Single and paired swaps in a minibinder against an oxidoreductase

The target was an NAD(P)-dependent oxidoreductase from Nonomuraea, possibly one domain of it.

Target sequence: MLADSRVLIVGYGSIGSALERRLEGFEVEVVRVARRARDGVHAMDELPALLPEADVVVLLVPATPDTAGMVDSSFLARMKDGAVLVNAARGGIVDTDALLAELKTGRLRAALDVTAPEPLPEGHPSGARPAC

Starting binder: EFEVRVSSPRGREPPRLVSRAELERMIEEARREVEGYQRGSAVLLSEDRALAIFYYYDPERGEDDAWIILARLRPPSQ

Predicted complex (target, then binder):
């Protein structure tokens, strides 16, 4: 029941709705963000107000010029202590230096996209993409 | 030991206590189950928690789906 719960889905489309479906019945609240507001879905410009209350932030937006660098030090500073950033999107959306600073202190954690055909060793502590 | 919760196309499972080795096998089994249809994944596996999400296209249902594994280390006994 506890803390488990507010999952902010940034880029709410077919994958986001599938994720929400599998979260159904967990003790979580799903908050949905898309480019435009609609019933039950927040607009992208509402993100700064939503971040402080999210325990998990899932990035499903495409990598475009409009989303490049979207997750910068200001974005991350709005996330609450102990939150998890889930980056399923590829390339350029996250300022890597800003994220590494937050990970180094332990304030935030990240679950990163592991899509390489080369297997990571089982039990890899980070699950991060091997590009590092 | 980790307390693990799973939600997948098979349904949501009750919480279980598993070793770290079992947790790692569960994550790999989920990955293999959706291999070939996977659209992306995100995995965090640390000393005290895990979050694994596999996003994929389910060809039998004709829609996207996900496999979610959440785990946290059980607190020491008091």
């Amino acid at each position: 029941m506890l803390a488990d719960s507010r999952v902010l889905i940034v880029g709410y489309g077919s994958i986001g709705s599938a994720l929400e479906r599998r979260l159904e019945g967990f003790e979580v609240e799903v908050v949905r963000v898309a480019r435009r507001a609609r019933d039950g879905v927040h607009a992208m410009d509402e993100l700064p107000a939503l971040l402080p209350e999210a325990d998990v932030v899932v990035l499903l937006v495409p990598a475009t010029p409009d989303t490049a660098g979207m997750v910068d030090s200001s974005f991350l500073a709005r996330m609450k202590d102990g939150a998890v950033l889930v980056n399923a999107a590829r390339g350029g959306i996250v300022d890597t230096d800003a994220l590494l600073a937050e990970l180094k202190t332990g304030r935030l954690r990240a679950a990163l996209d592991v899509t390489a055909p080369e297997p990571l060793p089982e039990g890899h502590p980070s699950g991060a993409r091997p590009a590092c | 030991e980790f307390e693990v919760r799973v939600s997948s196309p098979r349904g949501r499972e009750p919480p279980r206590l598993v070793s770290r080795a079992e947790l790692e096998r569960m994550i790999e089994e989920a990955r293999r189950e959706v291999e070939g249809y996977q659209r992306g994944s995100a995995v965090l596996l640390s000393e005290d928690r895990a979050l694994a999400i596999f996003y994929y296209y389910d060809p039998e249902r004709g829609e996207d789906d996900a496999w979610i594994i959440l785990a946290r280390l059980r607190p020491p006994s008091q």

Every structure and outcome here was computed, and none was measured.

1. In A42L, the first mutant, the binder's strand residue Ala42 had rested on the target's Ala111. The predicted effect on binding was unfavorable, so the starting design remained the running best. Leucine reached the target's Val86, Ala111 and Asp113, but the binder's Val43 lost its backbone hydrogen bond with target Leu112. The larger side chain probably pried the paired strands apart.

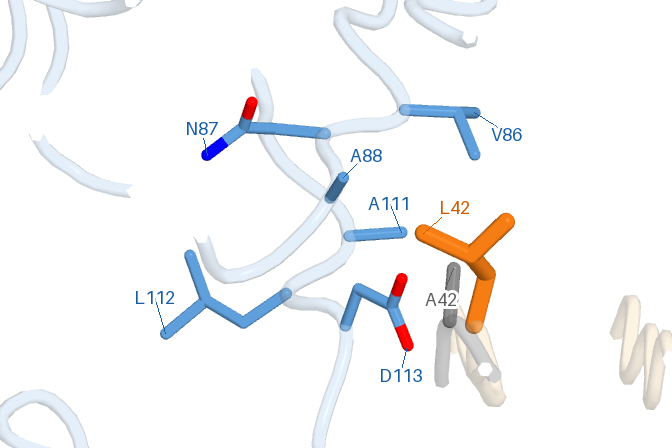
A42L near target Val86, Ala111, Leu112 and Asp113, with the old side chain gray, the new one orange and target residues blue. These views use one predicted model apiece and draw its polar contacts as dashes; only those that persist from model to model count as bonds in the text.

2. D65E lengthened the binder's Asp65, which formed salt bridges with Arg21 and Arg22 on a target helix. With this swap, engagement was expected to be preserved, and the running best stood. Glutamate kept those bridges, suggesting that the flexible arginines could accommodate either acid.

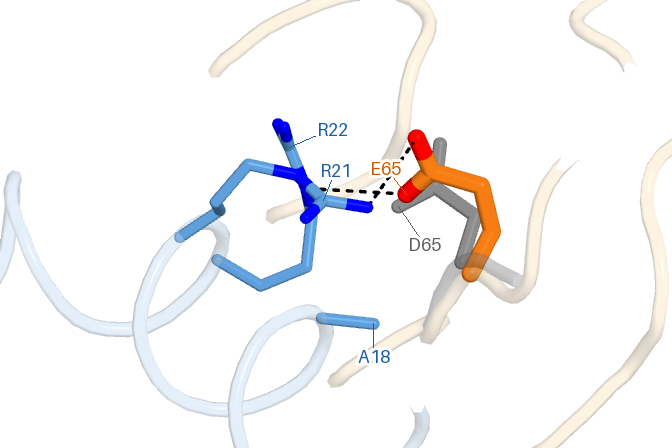
D65E beside target Ala18, Arg21 and Arg22.

3. D48Q neutralized the binder's loop residue Asp48, a salt-bridge partner of target Arg109. The modelled binder held the target about as firmly, and the swap was not kept. Glutamine made no steady contact, so the bridge seemed dispensable, as exposed charge pairs often are.

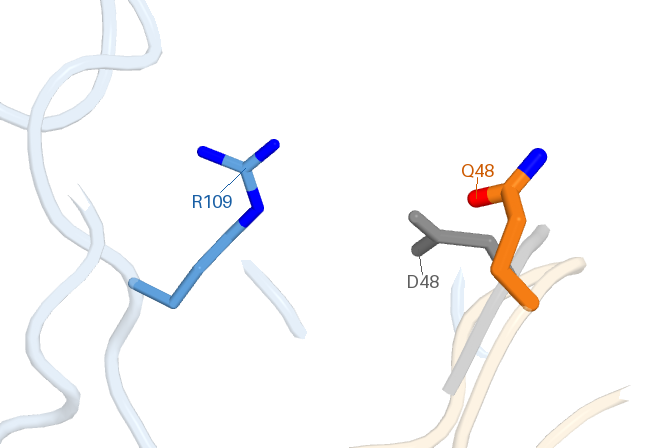
D48Q beside target Arg109.

4. L45T changed the binder's Leu45, a strand residue with no steady target contact. The computed result was parity with the running best, which stayed. Threonine did not engage the target either, and the binder's Asp48 lost its salt bridge, again at no evident cost.

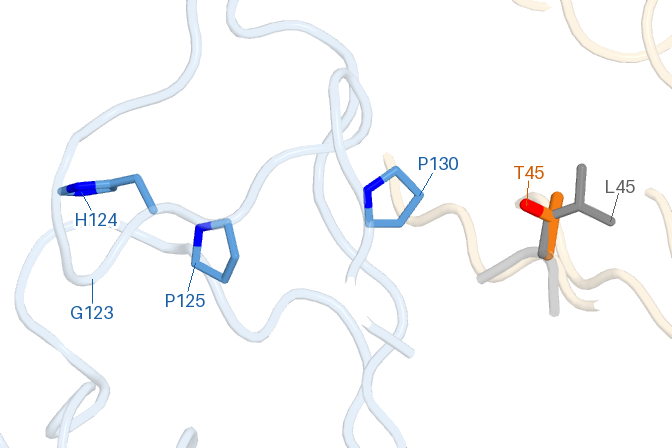
L45T with target Gly123, His124, Pro125 and Pro130.

5. D64P replaced the binder's Asp64, which hydrogen-bonded to target Ser14 and lay against Ser14 and Ile15. The predicted effect was neutral, and the swap was set aside. Proline lost that bond but touched the target's Ser14, Ile15 and Ala18, and kept a backbone hydrogen bond to Arg21. Added packing may have offset the loss.

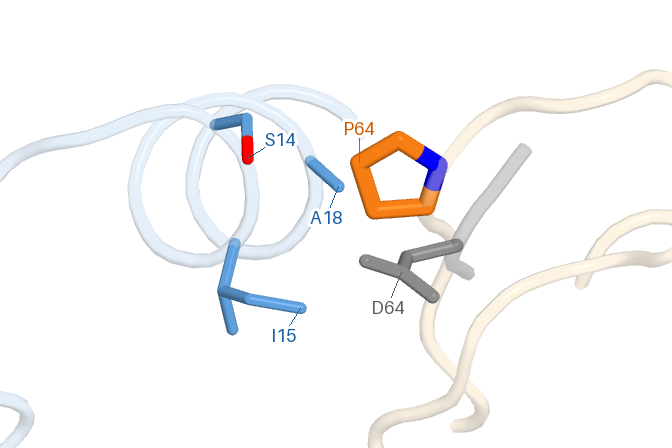
D64P against target Ser14, Ile15 and Ala18.

6. R49L altered the binder's strand residue Arg49, which lay against target Arg109, positive charge beside positive charge. Engagement was predicted to be enhanced, and this mutant became the running best. Leucine still leaned on Arg109, so the swap probably relieved repulsion while retaining nonpolar contact.

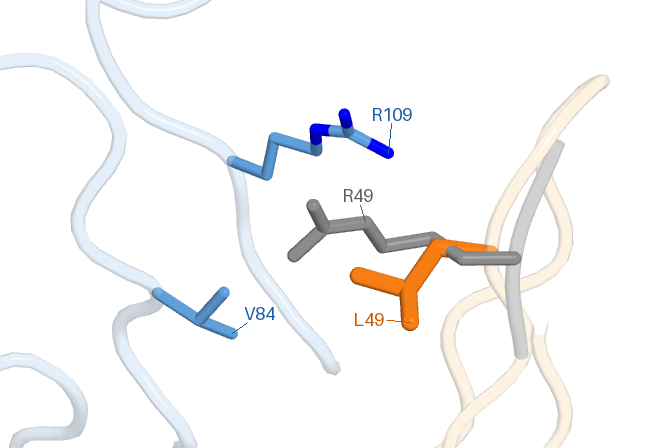
R49L near target Val84 and Arg109, with the old binder laid onto the new pose.

7. L70F enlarged the binder's Leu70, which touched the target's Leu2 and Phe26. In the model, the binder held on about as firmly, so leucine stayed. Phenylalanine contacted Met1 and Leu2 but left Phe26, apparently an even trade of hydrophobic partners.

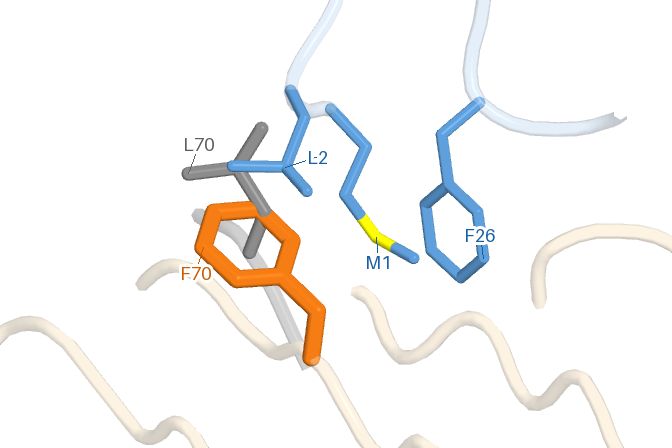
L70F among target Met1, Leu2 and Phe26.

8. S41R replaced the binder's Ser41, a strand residue hydrogen-bonded to target Asp113. Predicted binding came out level with the running best, and the swap was dropped. Arginine formed a salt bridge with Asp113, touched target Thr115 and hydrogen-bonded to the backbone of target Val114. The cost of ordering and desolvating a long, charged side chain may have cancelled these gains.

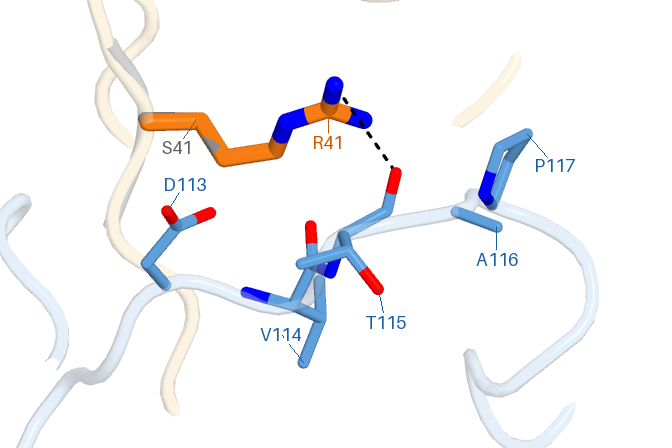
S41R near target Asp113, Val114 and Thr115, with the old binder laid onto the new pose.

9. A66R put arginine in place of the binder's Ala66, which only grazed the target helix at Ala18, Leu19 and Arg22. The prediction was strongly unfavorable, and the running best stood. No reliable binding arrangement emerged, so new contacts could not be read. Arginine was plausibly too large for the gap, and its charge would have sat near the target's own arginines.

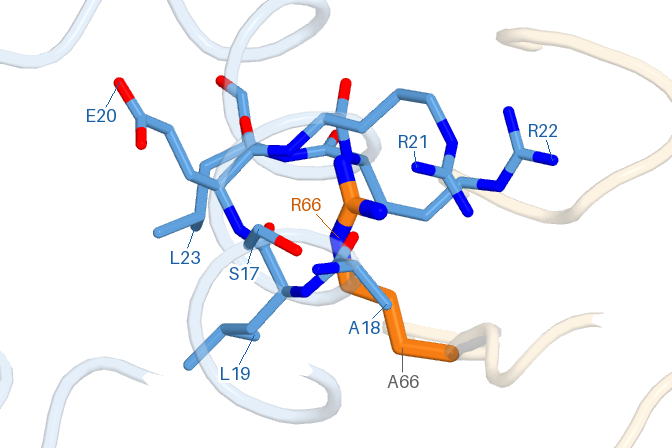
A66R near target Ala18, Leu19, Arg21 and Arg22, with the mutant laid onto the earlier design's pose.

10. E35S shortened Glu35, on the binder's helix and without steady target contact. Engagement was expected to be preserved, and the swap was not adopted. Serine also stayed clear of the target, which likely explained the indifference.

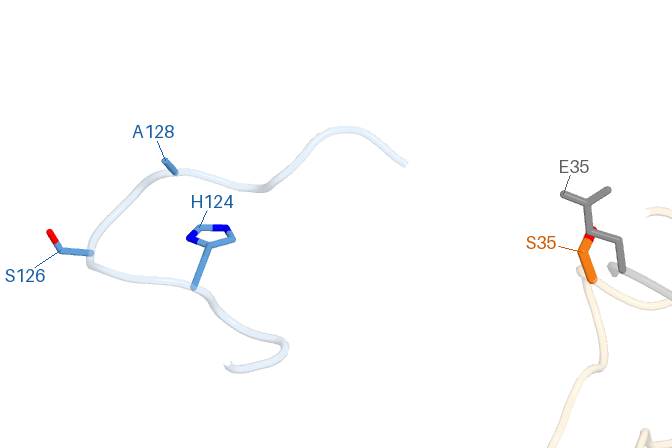
E35S with target His124, Ser126 and Ala128.

11. D65Y returned to the binder's Asp65 and its salt bridges with target Arg21 and Arg22. The modelled binder held the target far less firmly, so aspartate stayed. Tyrosine merely brushed Arg22, and the binder shifted on the target. Since glutamate had been tolerated, the position probably needed negative charge, though the ring's bulk could also have interfered.

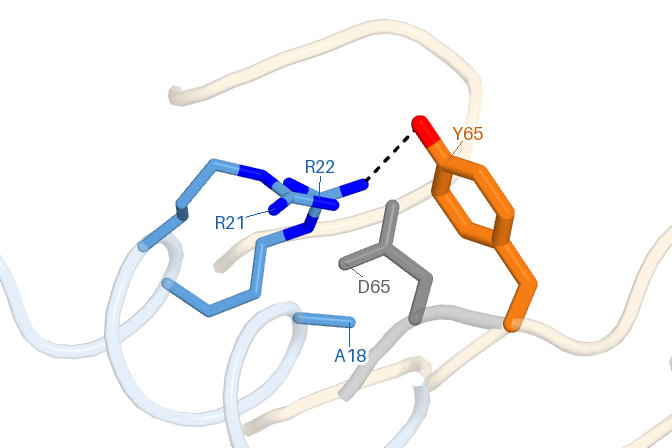
D65Y beside target Ala18, Arg21 and Arg22.

12. R12L+Y55I changed the binder's loop residue Arg12, which touched target Gly25, and its strand residue Tyr55, which lay on the target's Ile15, Leu19, Leu60 and Ala88. The computed result was a gain over the running best, and both swaps were carried forward. Leu12 covered Gly25 and Phe26, whereas Ile55 touched only Ile15. The binder's Ala66 also settled against target Leu19 and Arg22. A more hydrophobic loop or a closer fit to the helix might have helped, but neither swap was tested alone.

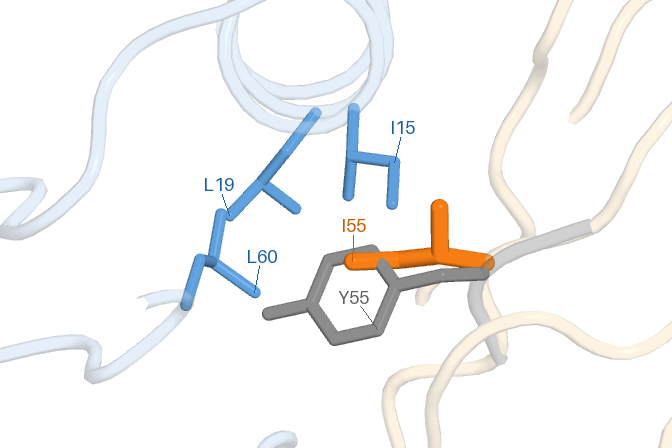
Y55I near target Ile15, Leu19 and Leu60, with the old binder laid onto the new pose.

13. E28Y replaced Glu28 on the binder's helix, which scarcely reached target Arg129. The predicted effect was neutral, and the running best was unchanged. Tyrosine found no steady partner, suggesting that this position lay outside the working interface.

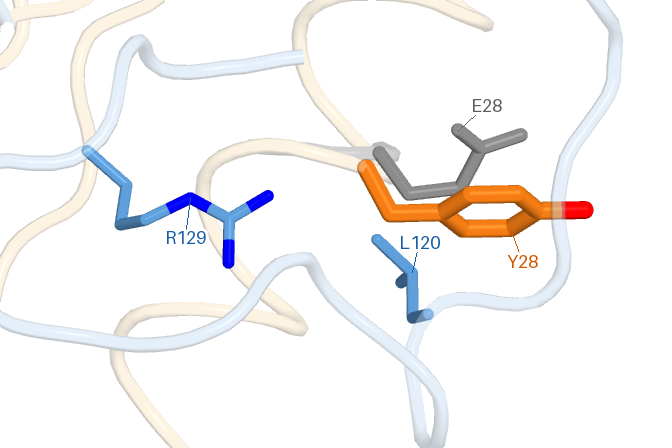
E28Y with target Leu120 and Arg129.

14. S8M altered the binder's Ser8, whose backbone hydrogen-bonded to target Arg22. Engagement was predicted to be preserved, and serine stayed. Methionine kept the same bond, unsurprisingly for a contact made by the main chain.

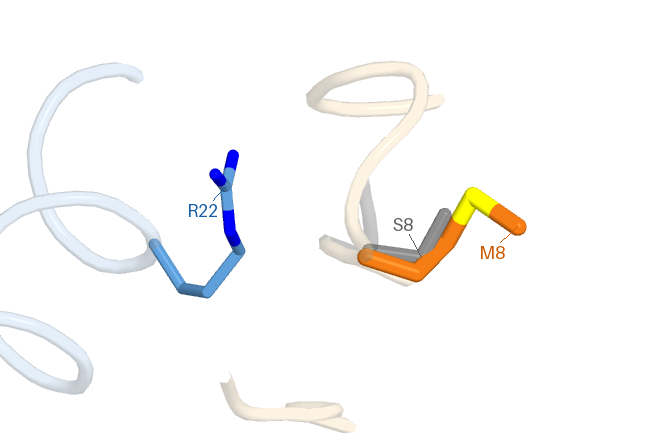
S8M beside target Arg22.

15. I55L exchanged the binder's Ile55, resting on target Ile15, for its isomer. The modelled binder held the target more firmly, making this mutant the running best. Leucine touched both Ile15 and Leu19, and the binder's Asp64 regained contact with Ile15. Branching farther from the backbone probably let leucine fit this hydrophobic patch better at the same size.

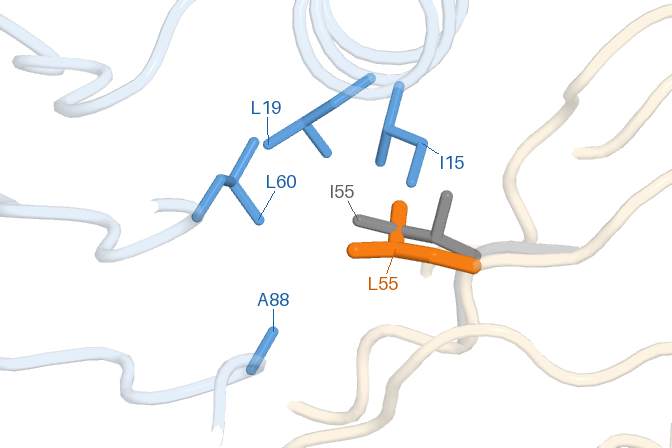
I55L among target Ile15, Leu19, Leu60 and Ala88.

16. A66I enlarged the binder's Ala66, by now seated against target Leu19 and Arg22. The computed result was a loss relative to the running best, so alanine stayed. Isoleucine touched the target's Ala18 and Leu19, but the binder's Ile53 and Leu55 both lost Leu19. Taken with A66R, this suggested a tight space where even hydrophobic bulk displaced useful neighbors.

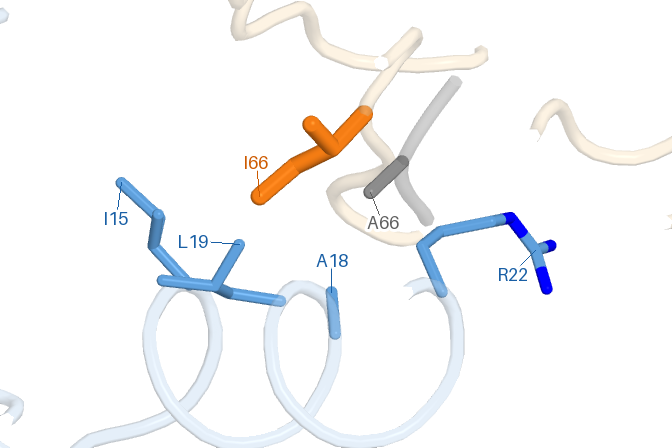
A66I against target Ile15, Ala18, Leu19 and Arg22.

17. R39L replaced the binder's strand residue Arg39, which lay on target Ile15. The predicted effect was neutral, and the swap was not retained. Leucine made the same contact, so arginine's nonpolar stem had probably been serving equally well.

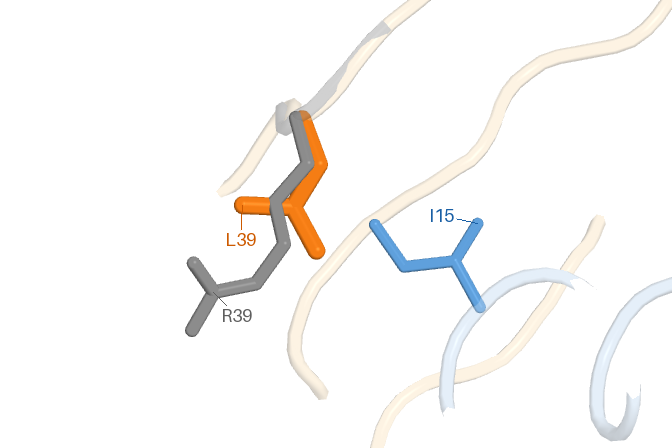
R39L beside target Ile15.

18. P9L changed the binder's loop residue Pro9, which hardly touched target Arg22. Engagement was predicted to be severely impaired, and the running best stood. Leucine likewise only skimmed Arg22, while the binder's Ser46 and Leu49 lost their contacts with target Arg109. The local contacts did not explain so large a loss, though proline's rigidity may have shaped the loop.

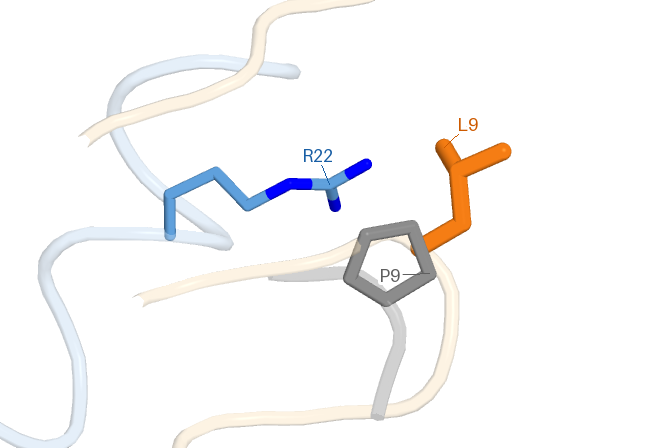
P9L beside target Arg22.

The overall best was mutant 15, which differed from the start by R12L+R49L+Y55L. Its modelled interface was confident, and it was predicted to bind far better than the starting design.

Final binder: EFEVRVSSPRGLEPPRLVSRAELERMIEEARREVEGYQRGSAVLLSEDLALAIFLYYDPERGEDDAWIILARLRPPSQ

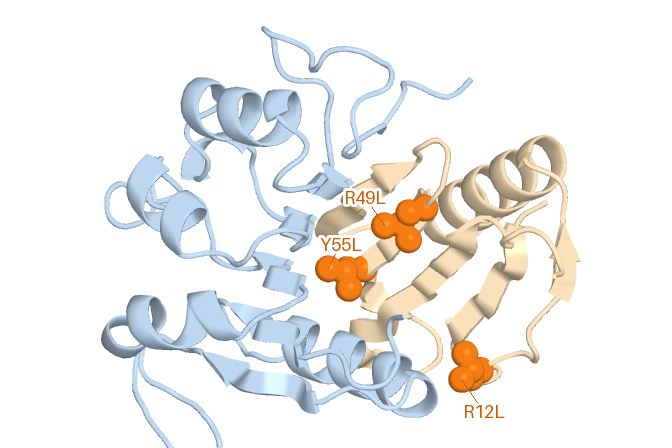
The whole final complex, with the target pale blue, the binder pale orange and the side chains that differ from the start as orange spheres.

The predictions favored a binder that covered the target's hydrophobic helix face while pairing with its strand. The binder's Ile53, Leu55, Ile68 and Leu70 together covered the target's Ile15, Leu19, Leu23 and Phe26, with leucine preferred to isoleucine at position 55. Binder Leu12 also reached Phe26, although its separate contribution was unresolved. Binder Val43 joined target Leu112 backbone to backbone, and alanine was favored both beside it at position 42 and against the helix at position 66.

Around the target's arginines, the predictions favored an acid at binder position 65, facing Arg21 and Arg22, and an uncharged, nonpolar side chain at position 49, against Arg109. Additional polar contacts from position 41 brought no predicted gain, and the salt bridge from position 48 appeared optional. The changes to avoid were bulk at binder positions 42 and 66, a positive charge at 49, an aromatic ring in place of the acid at 65, and leucine in place of Pro9.